The target is a redoxin domain-containing protein from Myxococcota.

Target sequence: MSPDVQLDSTAGRRIRLSDHRGQVLVLFYEAKGHNQTNEGLKSECAKLVEQGALGGRFDVLGVADLKGLGFGPVKAVVKRAVTAVAKGYGVSIAMDFTGALQDRLGLEGGTSTVAVLDPSGELVFQRSGALDAHDIERFYTIVGGCLGRPDFALPTAA

Starting minibinder sequence: SKTKEELSEELEETIEELFKGVKILKKMSKDISEKTKEKIREELEELRELVEKAVENNASIEELKKVLDQIDDYFKFAGEQFFGRGFF

Here is the predicted structure of the unmutated complex.
């Protein structure tokens, strides 16, 4: 049984990992100060989702690593602050105040972690820090394999 | 819809919770300059004064809602200082 994690989101509803079964899901799990580390890859993945080229078989979820900030008045302020920023940029992100997603998937916290879940919910790729060219090539290969598209490549800016 | 009394109470509670949370967050945030922390504090003090005056002056529901909008603006400002932009 794949772990099912529920997280609050900035859109005012809870996000469940099980809702993404049947999709390749790319997770951007980012702590304070690390949200720009893989901005290029994040932007390319978002373009793929918006263009609809993969027919809903591919999705992206941004998750704020807020572990340790889930207490008392701090949680209230952080939740409203992150929500206000996300709304200002027209995006929705999930918020992990407890490290539940780290624990269930074995993700590195306190950094920028890129992860891929296959359509069955299995973790098939994880890399922390800034992904180099080799990491990005491996990312493409794994995502393409999950989609049944061995020549898969993410679109790049013209 | 909320009464003036309910809105006034909500504003006062929100500002007090905000002060408590921001104070702790500033102490936890070693990557933020002292200049930025001072701006965070100054903006919050101005917001508190605005809430206090609105309540003391028996402000209309419309005026109280404008103060709520300014609180939302402050949350965006504070969020950008504590957490940065690139969220997705």
């Amino acid at each position: 049984m794949s772990p099912d994690v529920q997280l609050d989101s900035t859109a005012g509803r809870r996000i469940r990992l099980s809702d993404h079964r049947g999709q390749v899901l790319v997770l951007f799990y980012e702590a304070k100060g690390h949200n720009q580390t893989n901005e290029g890859l994040k932007s390319e993945c978002a373009k793929l989702v918006e263009q609809g080229a993969l027919g809903g078989r591919f999705d992206v979820l941004g998750v704020a690593d807020l572990k340790g900030l889930g207490f008392g008045p701090v949680k209230a302020v952080v939740k409203r602050a992150v929500t206000a920023v996300a709304k200002g940029y027209g995006v929705s992100i999930a918020m992990d105040f407890t490290g539940a997603l780290q624990d269930r998937l074995g993700l590195e916290g306190g950094t920028s972690t890129v992860a891929v879940l296959d359509p069955s919910g299995e973790l098939v790729f994880q890399r922390s820090g800034a992904l180099d060219a080799h990491d990005i090539e491996r990312f493409y290969t794994i995502v393409g394999g999950c989609l049944g598209r061995p020549d898969f490549a993410l679109p790049t800016a013209a | 819809s909320k009464t003036k009394e309910e809105l006034s109470e909500e504003l006062e509670e929100t500002i007090e919770e905000l002060f408590k949370g921001v104070k702790i967050l500033k102490k936890m945030s070693k990557d933020i300059s002292e200049k930025t922390k001072e701006k965070i504090r100054e903006e919050l003090e101005e917001l508190r004064e605005l809430v206090e005056k609105a309540v003391e002056n028996n402000a209309s529901i419309e005026e109280l809602k404008k103060v709520l909008d300014q609180i939302d603006d402050y949350f965006k400002f504070a969020g950008e200082q504590f957490f940065g932009r690139g969220f997705f």

All structures and binding effects here are computed, not measured, and the predictions may be mistaken.

## Round 1: position 17

Q: What does the replacement E17→F do in the binder's first helix?

A: Predicted binding is greatly improved, and this variant becomes the template. Both side chains rest against target A76, but a phenyl ring probably suits that small, nonpolar methyl group better than a charged glutamate does. At the binder's far end, F88 also gains contact with target A86 and I93.

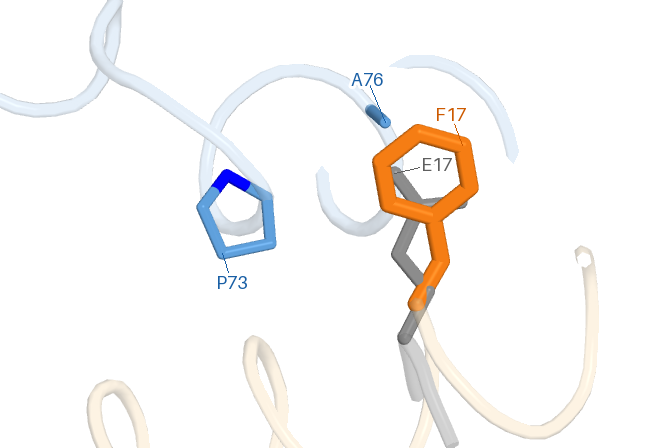
E17→F beside target P73 and A76, with the old side chain gray, the new one orange and target residues blue. Dashes in these pictures mark polar contacts in a single prediction; the text goes by what most predictions agree on, which may be fewer bonds.

## Round 2: position 31

Q: How does D31→A fare in the loop after the first helix?

A: It underperforms the template badly in silico. The aspartate forms a salt bridge with target K32, whereas alanine keeps no lasting contact. Binder F82 also loses its backbone hydrogen bond to K32, and binder F88 leaves target V85 and A86. The charge pair may help hold this edge of the interface in place.

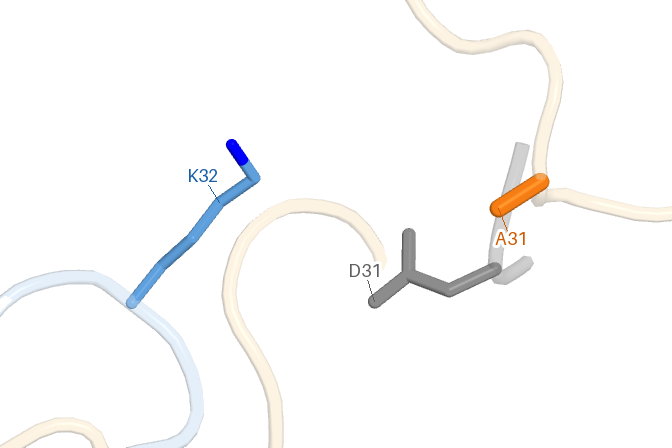
D31→A with target K32.

## Round 3: positions 25, 75, 87 and 88

Q: What comes of combining L25→V, F75→H, F87→L and F88→T?

A: The variant is far less likely to bind, by the model, and cannot be placed reliably. In the template, L25 meets target V74, V77 and V78, and F75 meets V77, R80 and A81. In the binder's tail, F87 touches target A64, while F88 reaches V85, A86, Y89, V91 and I93. Each replacement is smaller or more polar, so lost hydrophobic coverage is plausible, though no single one can be blamed.

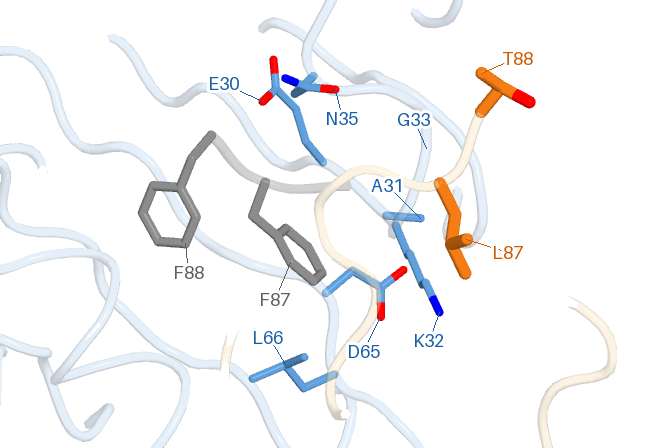
F88→T and F87→L laid onto the template's pose, near target E30 through G33, N35, D65 and L66.

## Round 4: position 75

Q: What about F75→L alone, in the third helix?

A: Predicted affinity is lower. Leucine keeps target R80 and A81 but misses V77, which the ring reaches. Binder F88 loses target V85, A86 and Y89, although binder R85 gains a backbone hydrogen bond to target N35. Being hydrophobic seems insufficient here: the ring's breadth probably matters too.

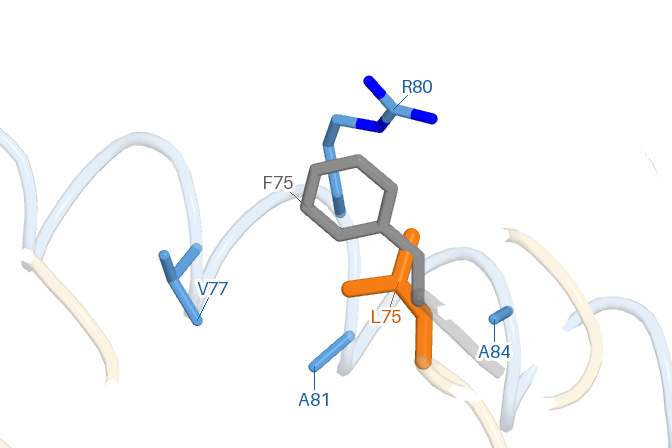
F75→L among target V77, R80, A81 and A84.

## Round 5: position 72

Q: What is the effect of D72→E, in the same helix?

A: This variant scores far below the template. Glutamate is longer by a methylene group and still forms the salt bridge to target R80. Elsewhere, binder L18 loses target V77 and binder F87 gains target V85. These modest shifts do not explain so large a drop.

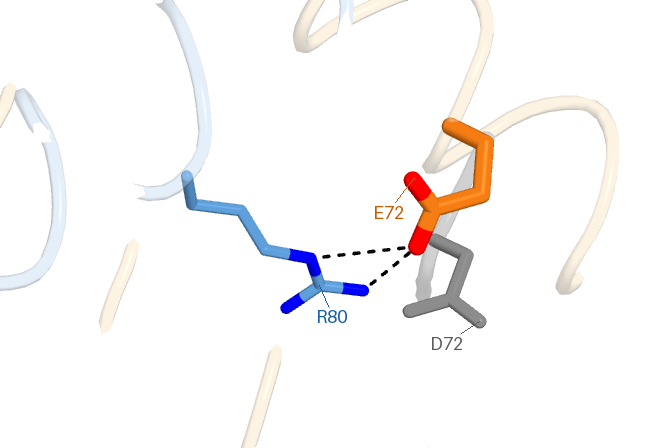
D72→E with target R80.

## Round 6: positions 21, 22, 85 and 86

Q: How do G21→Y, V22→F, R85→Q and G86→Q work together?

A: Predicted binding is sharply reduced, and the model settles on no dependable arrangement. In the template's first helix, G21 grazes target P73, V74 and V77, and V22 grazes V77. In the tail, R85 and G86 just brush target N35. Light contact need not mean spare room: new rings could crowd the target helix, and losing G86 could restrict the tail.

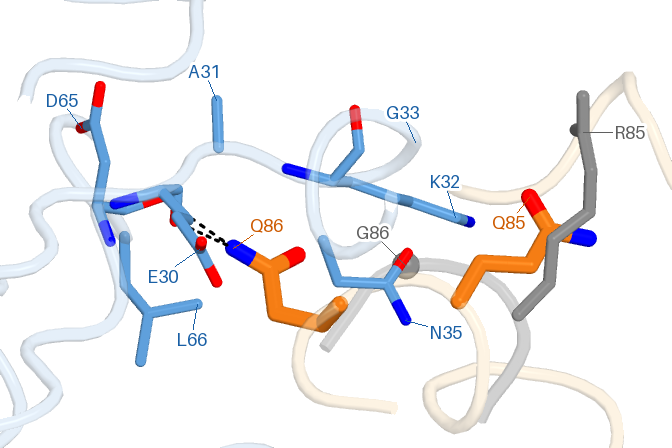
G86→Q and R85→Q near target E30 through G33, N35, D65 and L66.

## Round 7: positions 71, 78, 85 and 87

Q: What happens with I71→M, A78→F, R85→K and F87→P?

A: The combination outperforms the template in silico and takes its place. In the third helix, F78 reaches target V77 where alanine had no lasting contact, while M71 gives up isoleucine's faint touch on target R80. K85 only skims target N35, Q36 and Y89. Position 87 leaves target A64, and its proline lies against Y89 and V91, with a backbone hydrogen bond to K42.

Binder F83 and G86 gain backbone hydrogen bonds to target G33 and Y89, respectively, and binder F88 trades target V85, A86 and Y89 for E30. The added ring and reshaped tail may both help, but their effects cannot be separated.

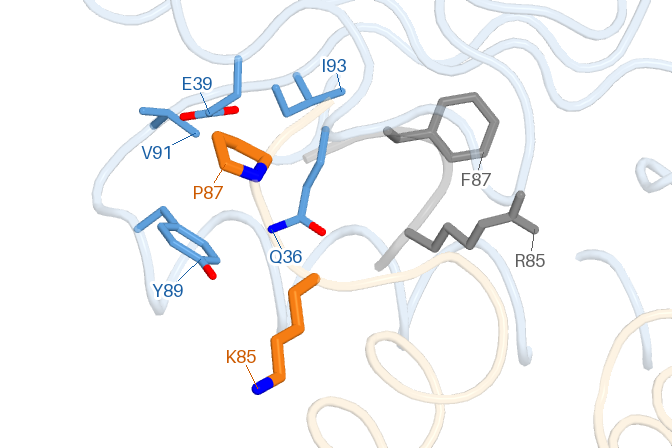
F87→P and R85→K, with the old binder laid onto the new pose, near target Q36, E39, Y89, V91 and I93.

## Round 8: positions 82 and 83

Q: What follows from F82→M and F83→L, at the end of the third helix?

A: The model rates this variant less likely to bind. Position 82 moves from target K32 to V78 and A81. F83 spans target K32, L66, L69, V78 and V82, whereas leucine meets only V82 and V85, though it keeps the backbone hydrogen bond to G33. The binder shifts, its L18 and K20 losing target V77 and P73. The rings probably seat it better than these nonaromatic side chains.

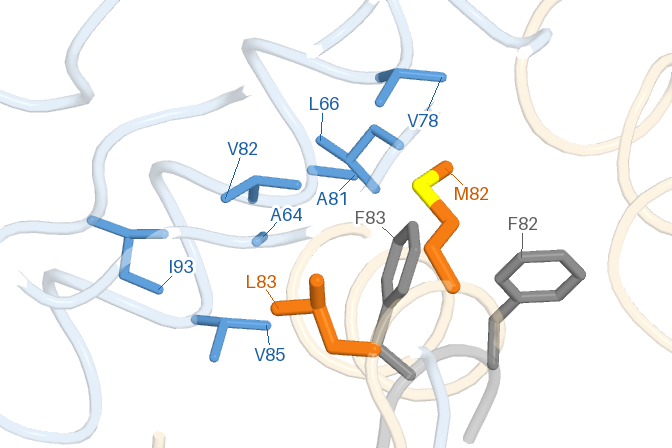
F83→L and F82→M among target A64, L66, V78, A81, V82, V85 and I93.

## Round 9: positions 72 and 76

Q: How does the third helix respond to D72→Q with K76→F?

A: Predicted affinity is higher, and both replacements enter the template. Glutamine gives up the salt bridge to target R80, only brushing R80 and A84. F76 keeps the lysine's contacts with target A84 and V85 and extends to G88 and Y89. Binder E80 gains a hydrogen bond and packing with target Y89, and binder I32 meets target K32. A ring lying over small residues and beside a tyrosine could explain the gain, though neither replacement is tested alone.

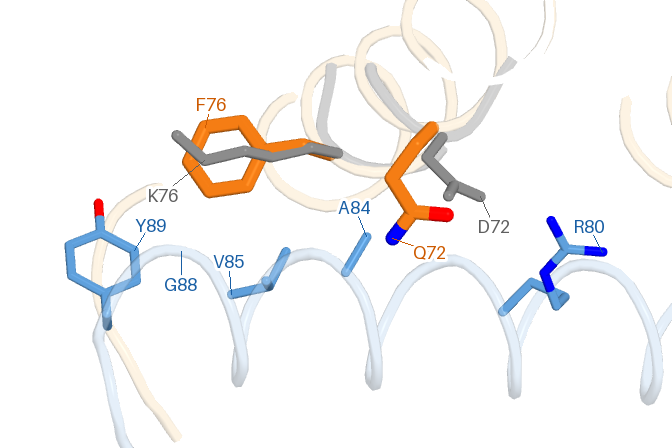
K76→F and D72→Q beside target R80, A84, V85, G88 and Y89.

## Round 10: positions 25 and 72

Q: What do L25→W and Q72→F bring?

A: The pair scores well below the template. L25 nestles against target V74, V77 and V78, but tryptophan merely grazes V74. F72 does find target A84 and K87, yet binder F17 loses target V77 and binder M28 loses target L69. The indole may be too bulky for the valine patch, although F72 could share the blame.

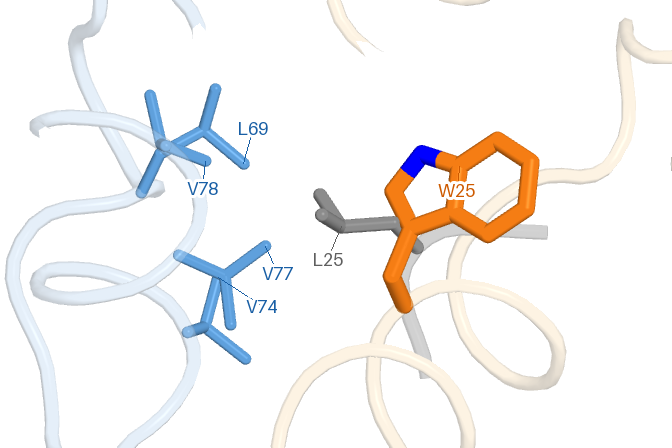
L25→W near target L69, V74, V77 and V78.

## Round 11: positions 18 and 85

Q: Where do L18→K and K85→N leave the design?

A: It is much less likely to bind, by the model, and its placement is uncertain. In the template, L18 rests on target V77 and K85 makes a backbone hydrogen bond to target N35. Putting a charge against valine is a plausible cost, and asparagine might also alter the tail's shape.

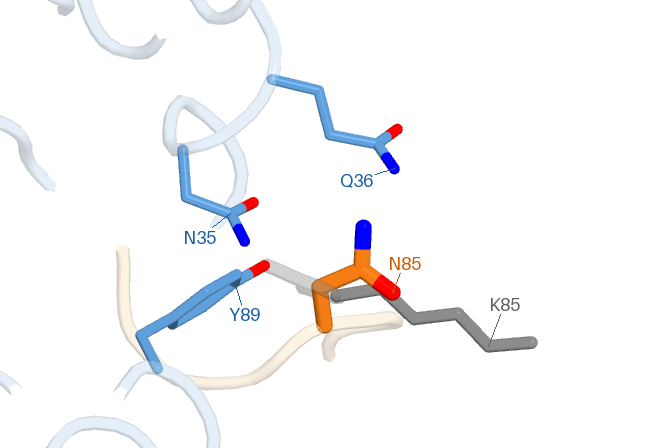
K85→N near target N35, Q36 and Y89.

## Round 12: positions 78 and 88

Q: What is the result of F78→S plus F88→P?

A: Predicted binding falls steeply, with no trustworthy model of the complex. The template's F78 covers target V77, and its terminal F88 sits among target E30, N35, A64, V82 and I93. Neither a small polar serine nor a compact proline is likely to fill the space a phenyl ring occupies.

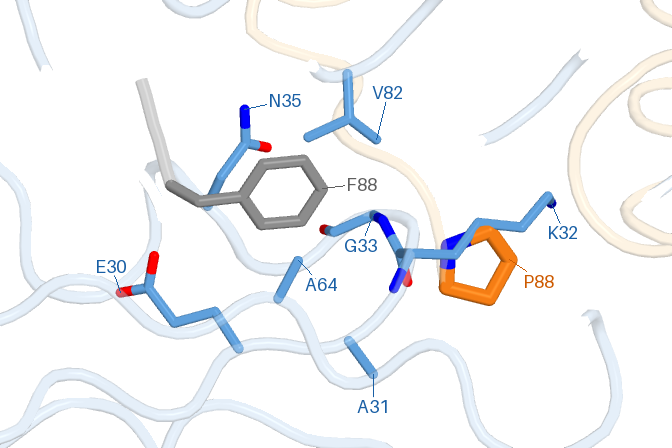
F88→P laid onto the template's pose, among target E30 through G33, N35, A64 and V82.

## Round 13: position 80

Q: How does E80→P play out in the third helix?

A: It underperforms heavily in silico, leaving the binding geometry unresolved. The glutamate lies against target Y89 and hydrogen-bonds to it. Proline cannot offer that side-chain bond and lacks the backbone NH a helix relies on, so it may also distort the helix leading into F82 and F83.

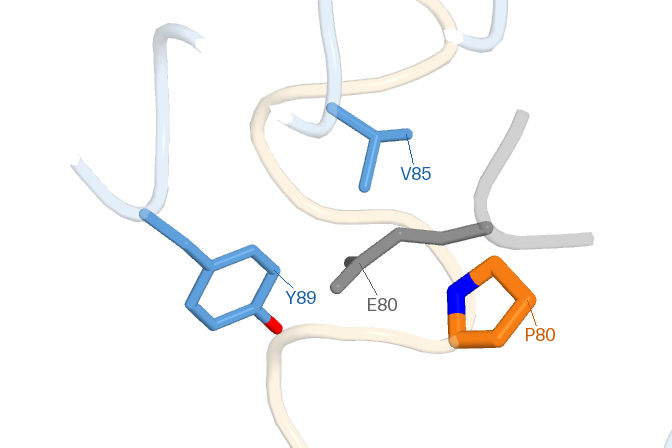
E80→P laid onto the template's pose, near target V85 and Y89.

## Round 14: positions 21 and 88

Q: What if G21→R accompanies F88→L?

A: Predicted affinity is far lower, and no convincing docked structure emerges. G21 sits close to target P73, V74 and V77, where a long, charged arginine probably fits poorly. Leucine may underfill F88's site by target A64, V82 and I93. Either could be responsible.

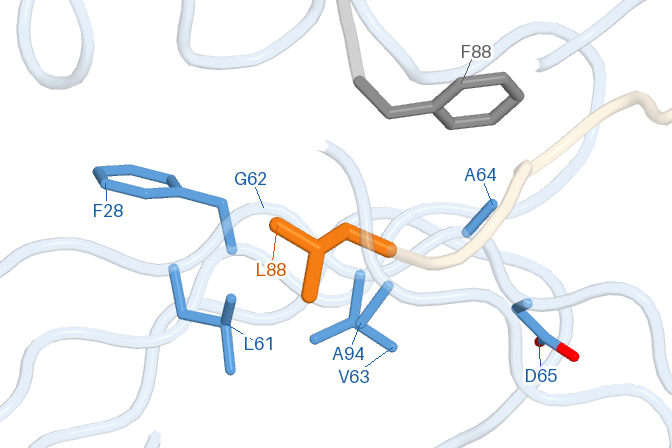
F88→L laid onto the template's pose, near target F28, L61 through D65 and A94.

## Round 15: positions 17 and 87

Q: What do F17→W and P87→L do as a pair?

A: They leave the design scoring far below the template, without a credible position on the target. F17 fits against target A76 and V77, while P87 rests on target Y89 and bonds through its backbone to K42. Tryptophan may be oversized, or leucine may release a bend that proline holds.

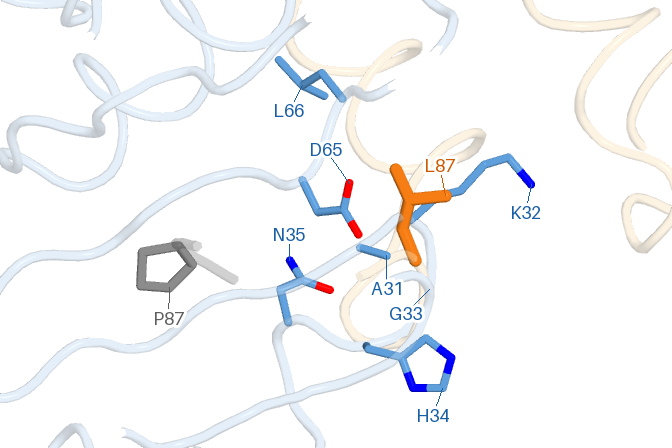
P87→L laid onto the template's pose, near target A31 through N35, D65 and L66.

## Round 16: position 86

Q: What does G86→S do in the tail?

A: Predicted binding is strongly reduced. Glycine makes backbone hydrogen bonds to target N35 and Y89, whereas serine only grazes those residues and V85. The first helix's contacts also change, with binder L18 losing target V77 and binder L25 losing V74. The tail probably needs a tight fit or backbone angles that glycine allows, which would also fit round 6.

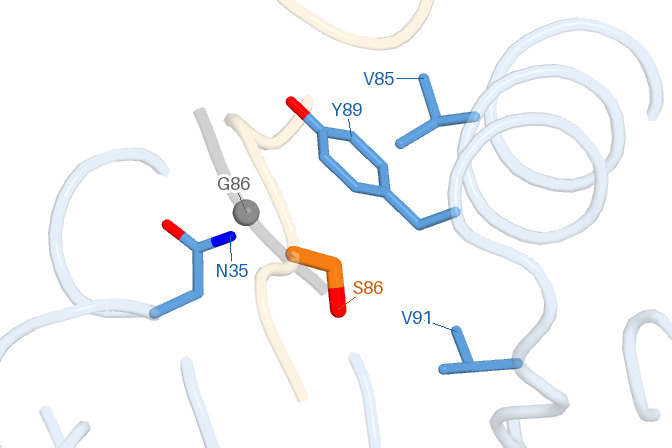
G86→S near target N35, V85, Y89 and V91.

## Round 17: positions 17 and 20

Q: How does the first helix take F17→A with K20→I?

A: The variant underperforms the template in silico. Alanine gives up the ring's hold on target A76 and V77, only skimming V77 and R80. I20 keeps target P73 and adds V77, and binder T14 gains a hydrogen bond to target R80, but binder L18 and L25 lose target V77 and V74. The new contacts apparently fail to make up for the ring, in keeping with round 1.

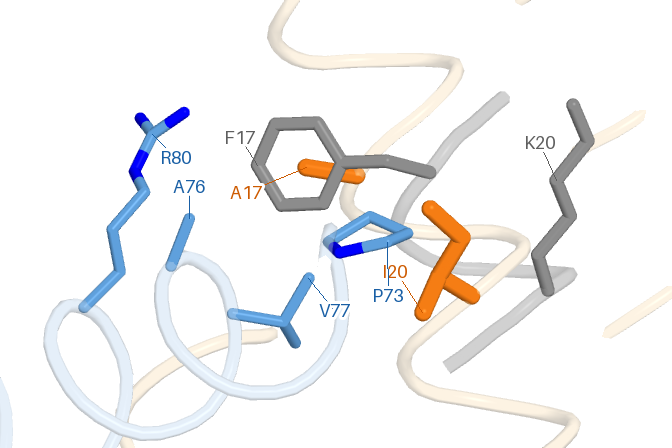
F17→A and K20→I beside target P73, A76, V77 and R80.

## Round 18: positions 18, 28, 72 and 76

Q: What is the outcome of L18→V, M28→I, Q72→S and F76→L?

A: Predicted affinity drops a long way. V18 and I28 retain only faint contact with their target partners, V77 for the former and L69 and F71 for the latter. S72 just brushes target A84, and L76 keeps A84 and V85 but misses G88 and Y89. Shorter reach at several sites probably loosens the interface.

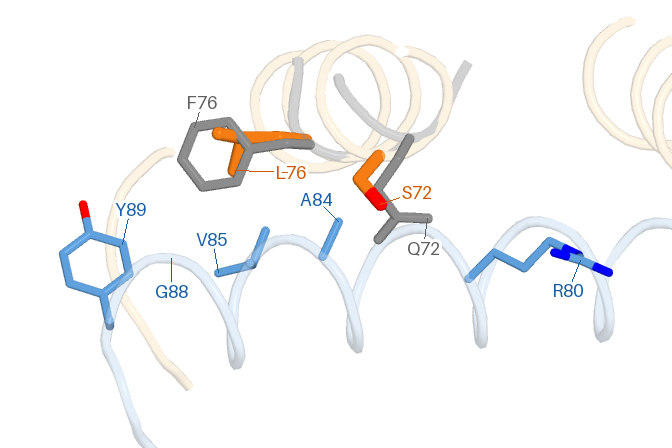
F76→L and Q72→S beside target R80, A84, V85, G88 and Y89.

## What this target wants from a binder

The best design is the template from round 9, which far outperforms the start in silico. It carries E17→F, I71→M, D72→Q, K76→F, A78→F, R85→K and F87→P.

Final sequence: SKTKEELSEELEETIEFLFKGVKILKKMSKDISEKTKEKIREELEELRELVEKAVENNASIEELKKVLDQMQDYFFFFGEQFFGKGPF

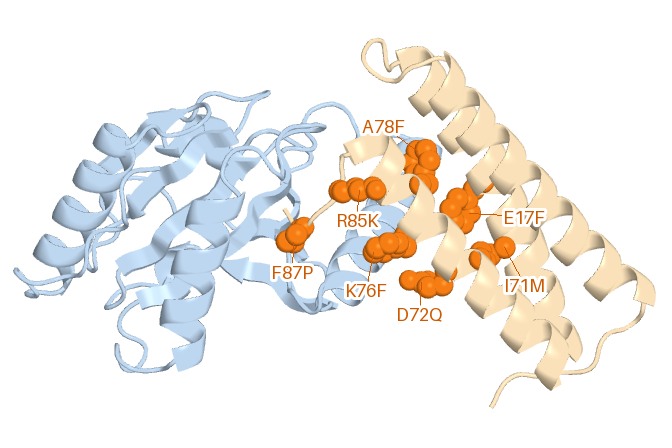
The final complex, with the target pale blue, the binder pale orange and side chains that differ from the start as orange spheres.

The predictions favor well-fitted hydrophobic coverage of the target helix from P73 to Y89. On the binder, that means phenylalanine at 17, 75, 76 and 78, leucine at 18 and 25, and room left by G21. Binder M28 and F83 extend the coverage to the target loop around L69, and F88 reaches target A64, V82 and I93. Among these, only F17 and F75 have support from single replacements.

They also favor specific polar partners: binder D31 for target K32, binder E80 for target Y89, and a G86–P87 tail whose backbone bonds to target N35, Y89 and K42. The salt bridge to target R80 appears dispensable, at least alongside binder F76.

By the model, the changes to avoid are shrinking the contacting rings, crowding or charging the face that meets the target's valines, removing D31's charge, putting proline within the third helix and giving position 86 a side chain.